# Antibody variants against a clostridial WXG100 family protein

The target, a WXG100 family type VII secretion target from Clostridia: MSKILKVNFDAFEYTISKYQESIDLFEETLNKLNKSIDILKTSGWDSDASEEFFNTFDNKWKYNMELHIKILNHFKECIKSSQEDYKKLDELIQTTLKSLQL

The starting antibody Fv: VH: QVQLVQSGAEVKKPGSSVKVSCKASGGDFIKYELSWVRQAPGQGLEYLGYILPVISGKNYNEKFKGRVTITADKSTSTAYMELSSLRSEDTAVYYCARDGNEDGSSRLGLDVWGQGTMVTVSS VL: DVVMTQSPLSLPVTLGQPASISCRSSQSLVNKLGNTQLNWFQQRPGQSPRRLIYKASNRDSGVPDRFSGSGSGTDFTLKISRVEAEDVGVYYCMQNLEFPYTFGQGTKLEIK

Predicted complex (target, then binder):
Amino acid sequence: MSKILKVNFDAFEYTISKYQESIDLFEETLNKLNKSIDILKTSGWDSDASEEFFNTFDNKWKYNMELHIKILNHFKECIKSSQEDYKKLDELIQTTLKSLQL
Amino acid sequence: QVQLVQSGAEVKKPGSSVKVSCKASGGDFIKYELSWVRQAPGQGLEYLGYILPVISGKNYNEKFKGRVTITADKSTSTAYMELSSLRSEDTAVYYCARDGNEDGSSRLGLDVWGQGTMVTVSS
Amino acid sequence: DVVMTQSPLSLPVTLGQPASISCRSSQSLVNKLGNTQLNWFQQRPGQSPRRLIYKASNRDSGVPDRFSGSGSGTDFTLKISRVEAEDVGVYYCMQNLEFPYTFGQGTKLEIK
Repeated sequence: MSKILKVNFDAFEYTISKYQESIDLFEETLNKLNKSIDILKTSGWDSDASEEFFNTFDNKWKYNMELHIKILNHFKECIKSSQEDYKKLDELIQTTLKSLQL
Repeated sequence: QVQLVQSGAEVKKPGSSVKVSCKASGGDFIKYELSWVRQAPGQGLEYLGYILPVISGKNYNEKFKGRVTITADKSTSTAYMELSSLRSEDTAVYYCARDGNEDGSSRLGLDVWGQGTMVTVSS
Repeated sequence: DVVMTQSPLSLPVTLGQPASISCRSSQSLVNKLGNTQLNWFQQRPGQSPRRLIYKASNRDSGVPDRFSGSGSGTDFTLKISRVEAEDVGVYYCMQNLEFPYTFGQGTKLEIK
């Protein structure tokens, strides 16, 4: 039975893999910087400047990084969901064609 | 302190739809996924899906795809879950819950829960 | 979907005694960063679920230290070192590695 549905499942798998690699890199970077900032917070640097620096890191940079990780996860899940929909459609087409041959 | 307050109980007939609201306060509404989970009487928990309000991104458990719609209104910090083509087995308490992100993980789990909304589907 | 299996489903315990609840997943819950995406929830009678443990072993703020989580891979345990009357309820494990999130069947903890 020939394939009727022309979907490149390998492209889906590749893209999902690349999204996951990017997510892991961002999470790793965030963890490393958080650890570095924690060390600096305990260094004895305690001034108005240090308070503003830590506030900017926590409320701007860290906040935005966390948000980007969430967006990437969402897009990865959407791509996975679309792939699953096409797999189910392909199965239905093959099952229907087989039942018609019987 | 983040709080999630849901709309009141609903009684519905089979074949109709229900729309439950979840209002967030005390937190950053757009940053966190808001998830919906249900619990039939005397039963366990079942995950329906989520919305990420910052981009209006949503994903649904395949079991409910085609019947569930999750939306958000950023201006009121409110998420909505609509379930259509109701059946008696949809009778459950419906919860909204926030997916926390405290340590850089994008999937920390459901850290804050609403009080639940009982939806009863009966003839 | 990832299947989560809890045991026991019913757990009668004498006040002051330890309790142990097991959760098993159909696949590893460890992500590439080495974090285990397993949560524990408590649902007291008539209340919403409350998260107790995230990442298998991290206690949430305000959760008593008599609660502890352990395990990695596919086998997880929630322990209560000394059960108190307020611990009555149903306990659920949940995986949040793969969409959709899935829960164990729940373990009902009761005082004998």

The site is a helical surface. Target L67, I71 and H74 form a largely nonpolar patch beside K70, with Y63 and E66 toward one end and E77 and K80 toward the other. An acidic stretch, including D24, E27 and E28, runs alongside.

At the start, heavy-chain Y50, L52, V54 and I55 cover the patch, while heavy-chain framework residues E62 and K65 pair with target K88 and D85. Numbering is sequential along each chain and follows no antibody scheme. All structures and binding effects here come from a model, and none is an experimental result. Each mutant is built on, and compared with, the best design so far, called the parent.

## The CDR3 loops at target K70 and E77

Heavy-chain D99R leaves predicted binding about the same. In CDR-H3, D99 has a backbone hydrogen bond with target K70, whereas arginine only grazes K70 and N73. Heavy-chain E33 loses its salt bridge to K70, but heavy-chain K31 gains a backbone hydrogen bond there, and neighbouring I30 meets target Y63. These shifts may cancel out, and the parent stays.

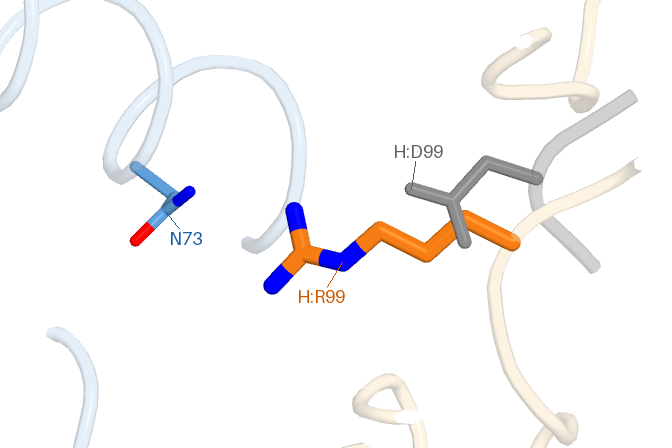
Heavy-chain D99R is shown near target N73, with the old side chain gray, the new one orange and the target blue. These views use one predicted model apiece and draw its polar contacts as dashes; the text follows the consensus of the predictions, so the two can differ.

Light-chain F99K is predicted to boost binding greatly. Both side chains rest against target E77 from CDR-L3, but a flexible, positive lysine plausibly suits that acidic neighbour better than an aromatic ring, even without a salt bridge. Elsewhere, heavy-chain N59 gains a hydrogen bond to the E77 backbone and heavy-chain R107 pairs with target E27, while heavy-chain D99 loses its bond to K70. This mutant becomes the parent.

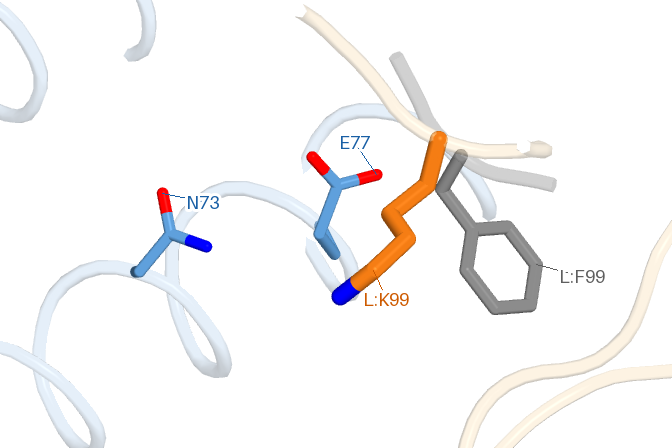
Light-chain F99K is shown with target N73 and E77.

## CDR-H1 and CDR-H2 along target Y63 to E77

With heavy-chain Y50R/R107I, the modelled interaction gets much weaker. Arginine at CDR-H2 position 50 keeps the tyrosine's hydrogen bonding and packing with target H74 and adds a salt bridge to E77. In CDR-H3, however, isoleucine gives up the salt bridge to target E27 and finds no lasting partner. That lost charge pair is a plausible cost, though the edits cannot be separated. Neither is kept.

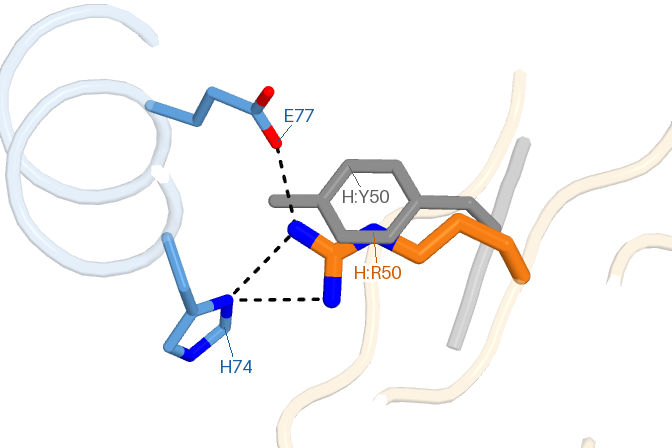
Heavy-chain Y50R is shown beside target H74 and E77.

Heavy-chain K31R with light-chain Q37Y makes predicted binding stronger. In CDR-H1, the lysine lies against target Y63, E66, L67 and K70 and forms a salt bridge with E66; the arginine concentrates on Y63, packing against it and bonding to its backbone. In CDR-L1, Q37 has no stable contact, while the longer tyrosine donates a hydrogen bond to target E27. Light-chain N31 also settles against target D24 as light-chain L33 leaves E27. Either edit could account for the gain, and both carry forward.

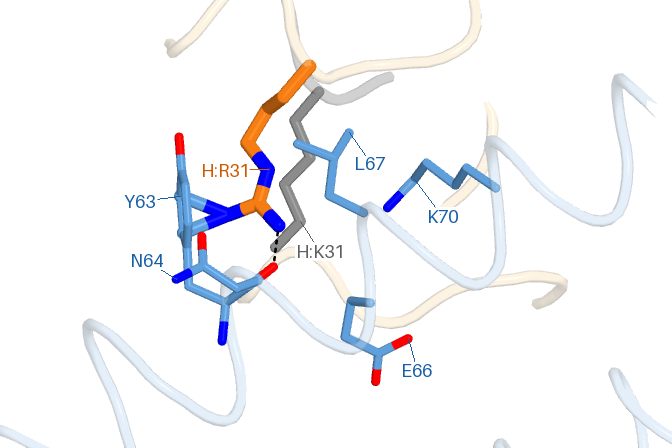
Heavy-chain K31R is shown among target Y63, N64, E66, L67 and K70.

The heavy-chain D28I/G57V mutant is far less likely to bind, by the model, and is dropped. In the parent, D28 hydrogen-bonds to target Y63 and G57 lies just within reach of target H74. The mutant cannot be placed reliably on the target, so its contacts offer no explanation. Removing a polar partner or crowding a glycine position might each do harm.

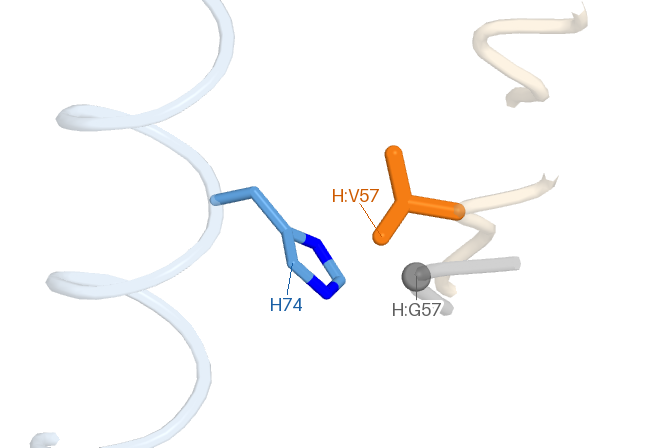
Heavy-chain G57V is shown near target H74.

Heavy-chain Y50Q/N59S is predicted to diminish binding sharply. The parent's Y50 packs and hydrogen-bonds with target H74, and its N59 lies against target E77 and bonds to that backbone. Neither smaller replacement holds a contact, suggesting that CDR-H2 needs reach here. A new salt bridge from light-chain K32 to target E21 does not compensate, and the parent stands.

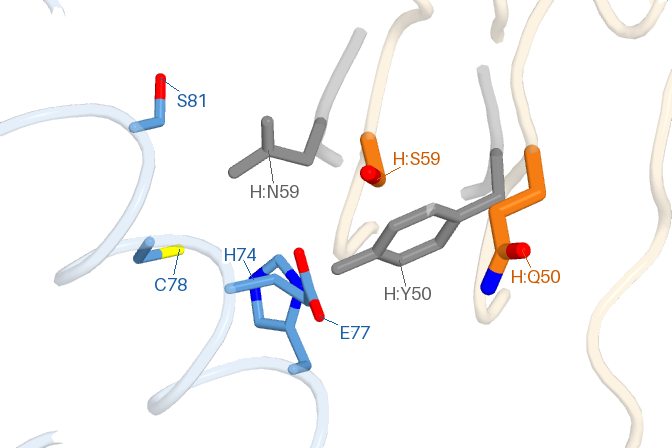
Heavy-chain Y50Q/N59S is shown with target H74, E77, C78 and S81.

## CDR-H3 between the target helices

Predicted binding is stronger with heavy-chain Y32D/S106I. At CDR-H3 position 106, serine touches target I69 alone, while isoleucine spans E27, E66 and I69, probably burying nonpolar surface against I69 and the glutamate stems. Position 32 goes from no stable contact to a glancing one with target K70, and heavy-chain R31 gains a backbone hydrogen bond to that lysine. The packing is the more visible change, but the aspartate's charge may also help. Both edits join the parent.

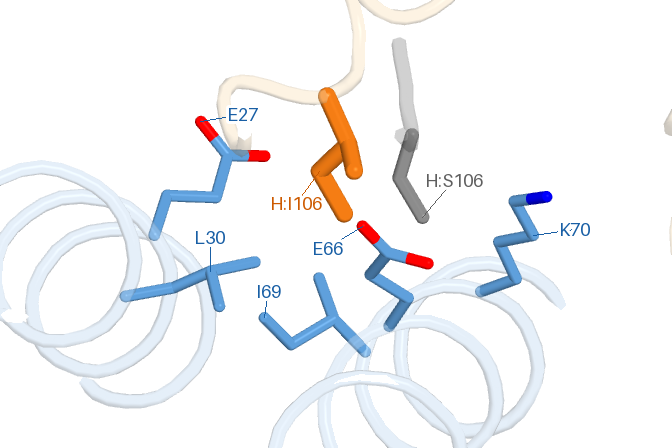
Heavy-chain S106I is shown among target E27, L30, E66, I69 and K70.

The modelled interaction gets weaker with heavy-chain I55P/G104A. Alanine turns the glycine's faint contacts into packing against target L30, N34 and K62, with a backbone hydrogen bond to E66. Proline in CDR-H2 keeps target I71 but loses H74, and heavy-chain N59 stops packing against target E77. Poorer coverage of the patch, or strain in either loop, may outweigh the added contacts. The edits are set aside.

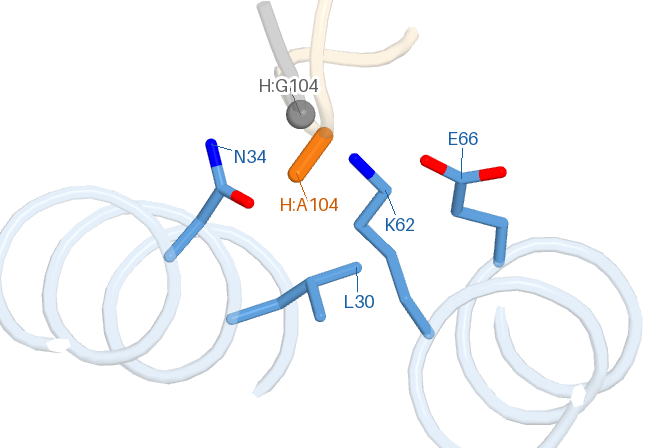
Heavy-chain G104A is shown with target L30, N34, K62 and E66.

Heavy-chain R107S with light-chain K99F is much less likely to bind, by the model. R107 has salt bridges to target D24 and E27 in this parent, whereas serine merely brushes K70. The restored phenylalanine still rests on target E77 but lacks the lysine's backbone hydrogen bond with K80. Since F99K alone gives a large predicted gain, its reversal probably contributes, leaving the share of R107S uncertain. The parent is retained.

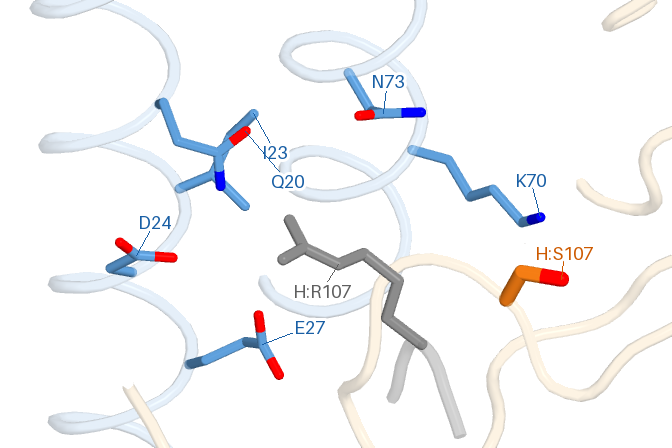
Heavy-chain R107S is shown with target Q20, I23, D24, E27, K70 and N73.

## The CDR1 loops at the edges of the site

Heavy-chain R31K makes little difference to predicted binding. Lysine preserves the packing against target Y63, the salt bridge to E66 and the backbone hydrogen bond with K70, although the bond to the Y63 backbone goes. Either positive residue seems adequate. This points toward light-chain Q37Y as the useful half of the earlier pair, with the caution that the background has since changed. R31 stays.

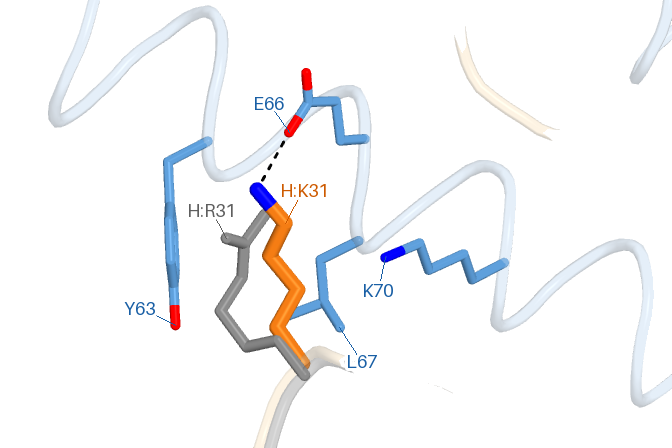
Heavy-chain R31K is shown with target Y63, E66, L67 and K70.

With light-chain N31S/K32S, the modelled interaction is essentially unchanged. The parent's N31 sits against target D24 and its K32 forms a salt bridge with target E21, while the serines only skim D24. Light-chain N35 also loses its hydrogen bond to target E28. These contacts may be worth little, or may be offset by new packing of heavy-chain R107 on target I23 and light-chain Y37 on target E27. The mutant is not adopted.

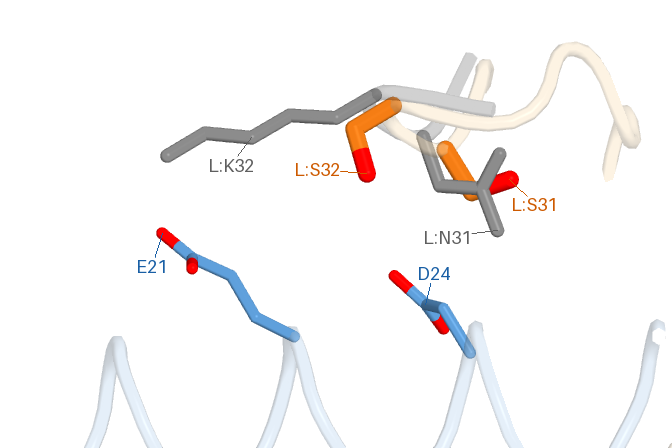
Light-chain N31S/K32S is shown beside target E21 and D24.

## The central patch around target I69 to H74

Heavy-chain L52Y/I106G makes predicted binding far weaker. Tyrosine keeps the leucine's contacts with target K70 and I71 and extends to L67. Glycine gains a backbone hydrogen bond with K70 but surrenders the isoleucine's packing against target E27, E66 and I69. Heavy-chain R31 also loses its hydrogen bonds with Y63 and K70. An unfilled space and a looser CDR-H3 are likely costs, although the bulkier tyrosine may share the blame. Neither edit carries forward.

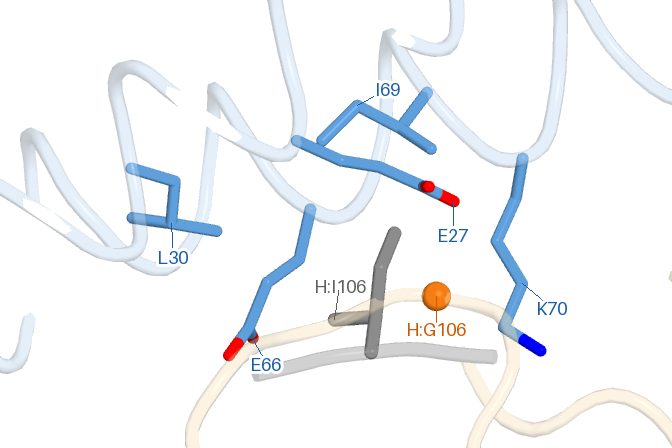
Heavy-chain I106G is shown among target E27, L30, E66, I69 and K70.

Heavy-chain Y50A with light-chain N31G is predicted to diminish binding greatly. Alanine cannot supply the tyrosine's hydrogen bond to target H74, and nearby heavy-chain N59 comes away from target E77. Glycine retains only a trace of the asparagine's contact with target D24. Because serine is tolerated at light-chain position 31, Y50A is the likelier cause, though glycine could also unsettle CDR-L1. The parent remains.

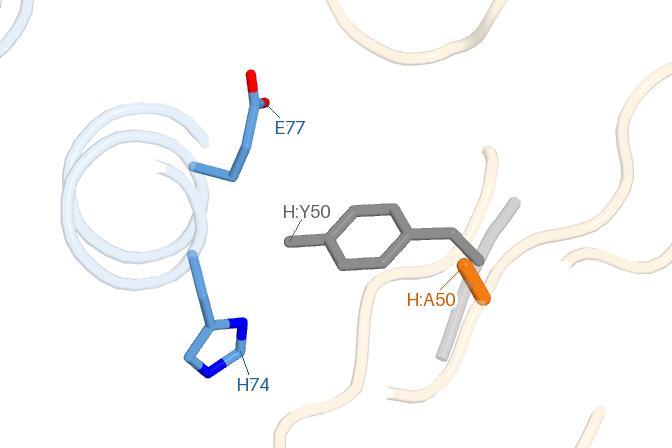
Heavy-chain Y50A is shown with target H74 and E77.

## The acidic stretch and the surrounding rim

The light-chain N31H mutant is less likely to bind, by the model, and is not kept. Histidine maintains the packing against target D24 and adds a hydrogen bond to it. However, bonds from heavy-chain S105 to target N31 and from light-chain N35 to target E28 disappear. The latter also goes in N31S/K32S without penalty, so it is an unlikely explanation alone. The larger ring may shift how the loops sit.

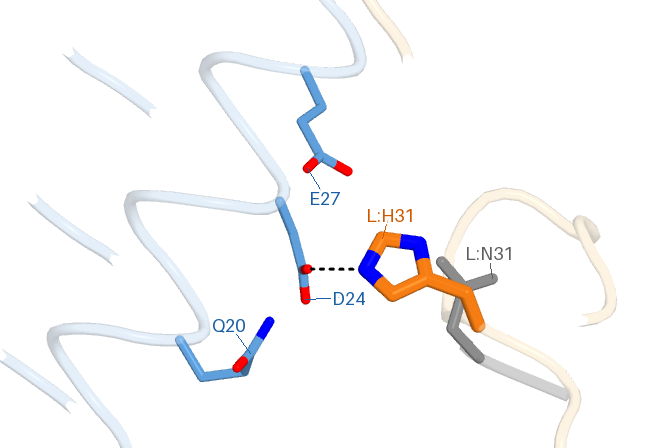
Light-chain N31H is shown with target Q20, D24 and E27, with the old binder laid onto the new pose.

Predicted binding holds about level with heavy-chain I30S. Neither side chain has a persistent target contact, which fits an indifference to polarity at this CDR-H1 position. The hydrogen bond from heavy-chain N59 to the target E77 backbone is lost at no evident cost. The parent keeps I30.

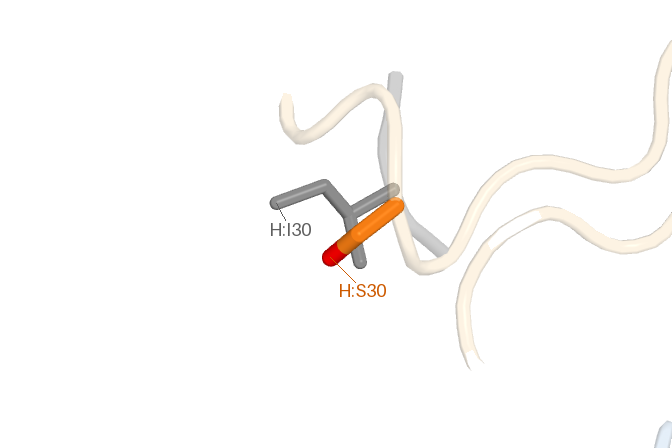
Heavy-chain I30S is shown with no target residue close enough to draw.

With heavy-chain G104P/R107K, the modelled interaction gets weaker. Lysine conserves the charge but loses the arginine's salt bridges to target D24 and E27, only grazing N73. Proline, like glycine, makes faint contacts, and adjacent heavy-chain D103 loses its backbone hydrogen bond with target N34. Heavy-chain R31 also loses its salt bridge to target E66. The acidic pair may favor arginine's broad guanidinium group, or proline may distort the loop. Neither edit is kept.

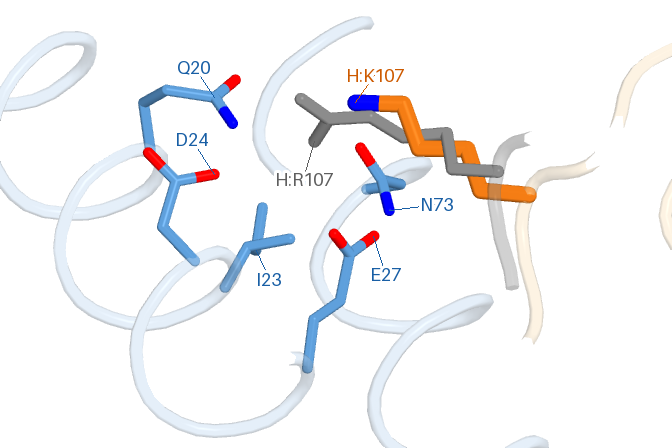
Heavy-chain R107K is shown with target Q20, I23, D24, E27 and N73.

## The whole interface

The best design combines heavy-chain K31R/Y32D/S106I with light-chain Q37Y/F99K. Its predicted binding is far stronger than that of the start, and its interface is modelled with moderate confidence.

Its sequence: VH: QVQLVQSGAEVKKPGSSVKVSCKASGGDFIRDELSWVRQAPGQGLEYLGYILPVISGKNYNEKFKGRVTITADKSTSTAYMELSSLRSEDTAVYYCARDGNEDGSIRLGLDVWGQGTMVTVSS VL: DVVMTQSPLSLPVTLGQPASISCRSSQSLVNKLGNTYLNWFQQRPGQSPRRLIYKASNRDSGVPDRFSGSGSGTDFTLKISRVEAEDVGVYYCMQNLEKPYTFGQGTKLEIK

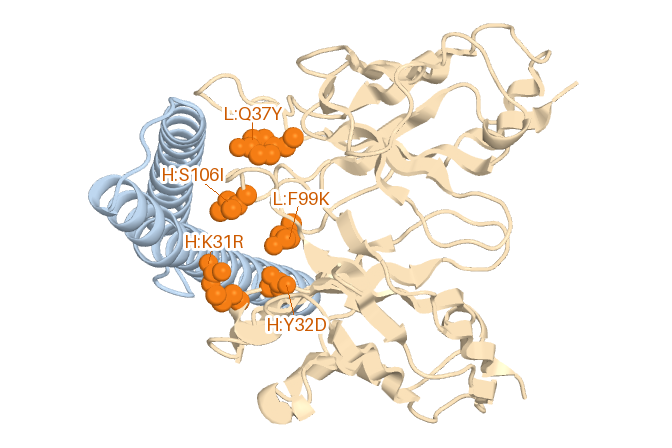
The whole final complex is shown with the target pale blue, the binder pale orange and the side chains that differ from the start as orange spheres.

The predictions favor positive side chains and hydrogen-bond donors facing the target's acids. The clearest case, isolated by a single edit, is lysine over phenylalanine at light-chain 99 beside target E77. Paired edits support arginine at heavy-chain 107 for target D24 and E27, and tyrosine at light-chain 37 for E27. Heavy-chain 31 accepts lysine or arginine near target Y63 and E66.

At the centre, the predictions favor heavy-chain Y50 at target H74, aliphatic heavy-chain L52 and I55 over target I71, and heavy-chain I106 against target I69, though all of this rests on combined edits. Serine is tolerated at heavy-chain 30 and at light-chain 31 and 32 together. The model argues against histidine at light-chain 31 and, less directly, against shrinking the central side chains, replacing heavy-chain D28, G57 or G104, or putting proline at heavy-chain 55. Added contacts do not by themselves bring stronger predicted binding when the existing packing and charge pairs are disturbed.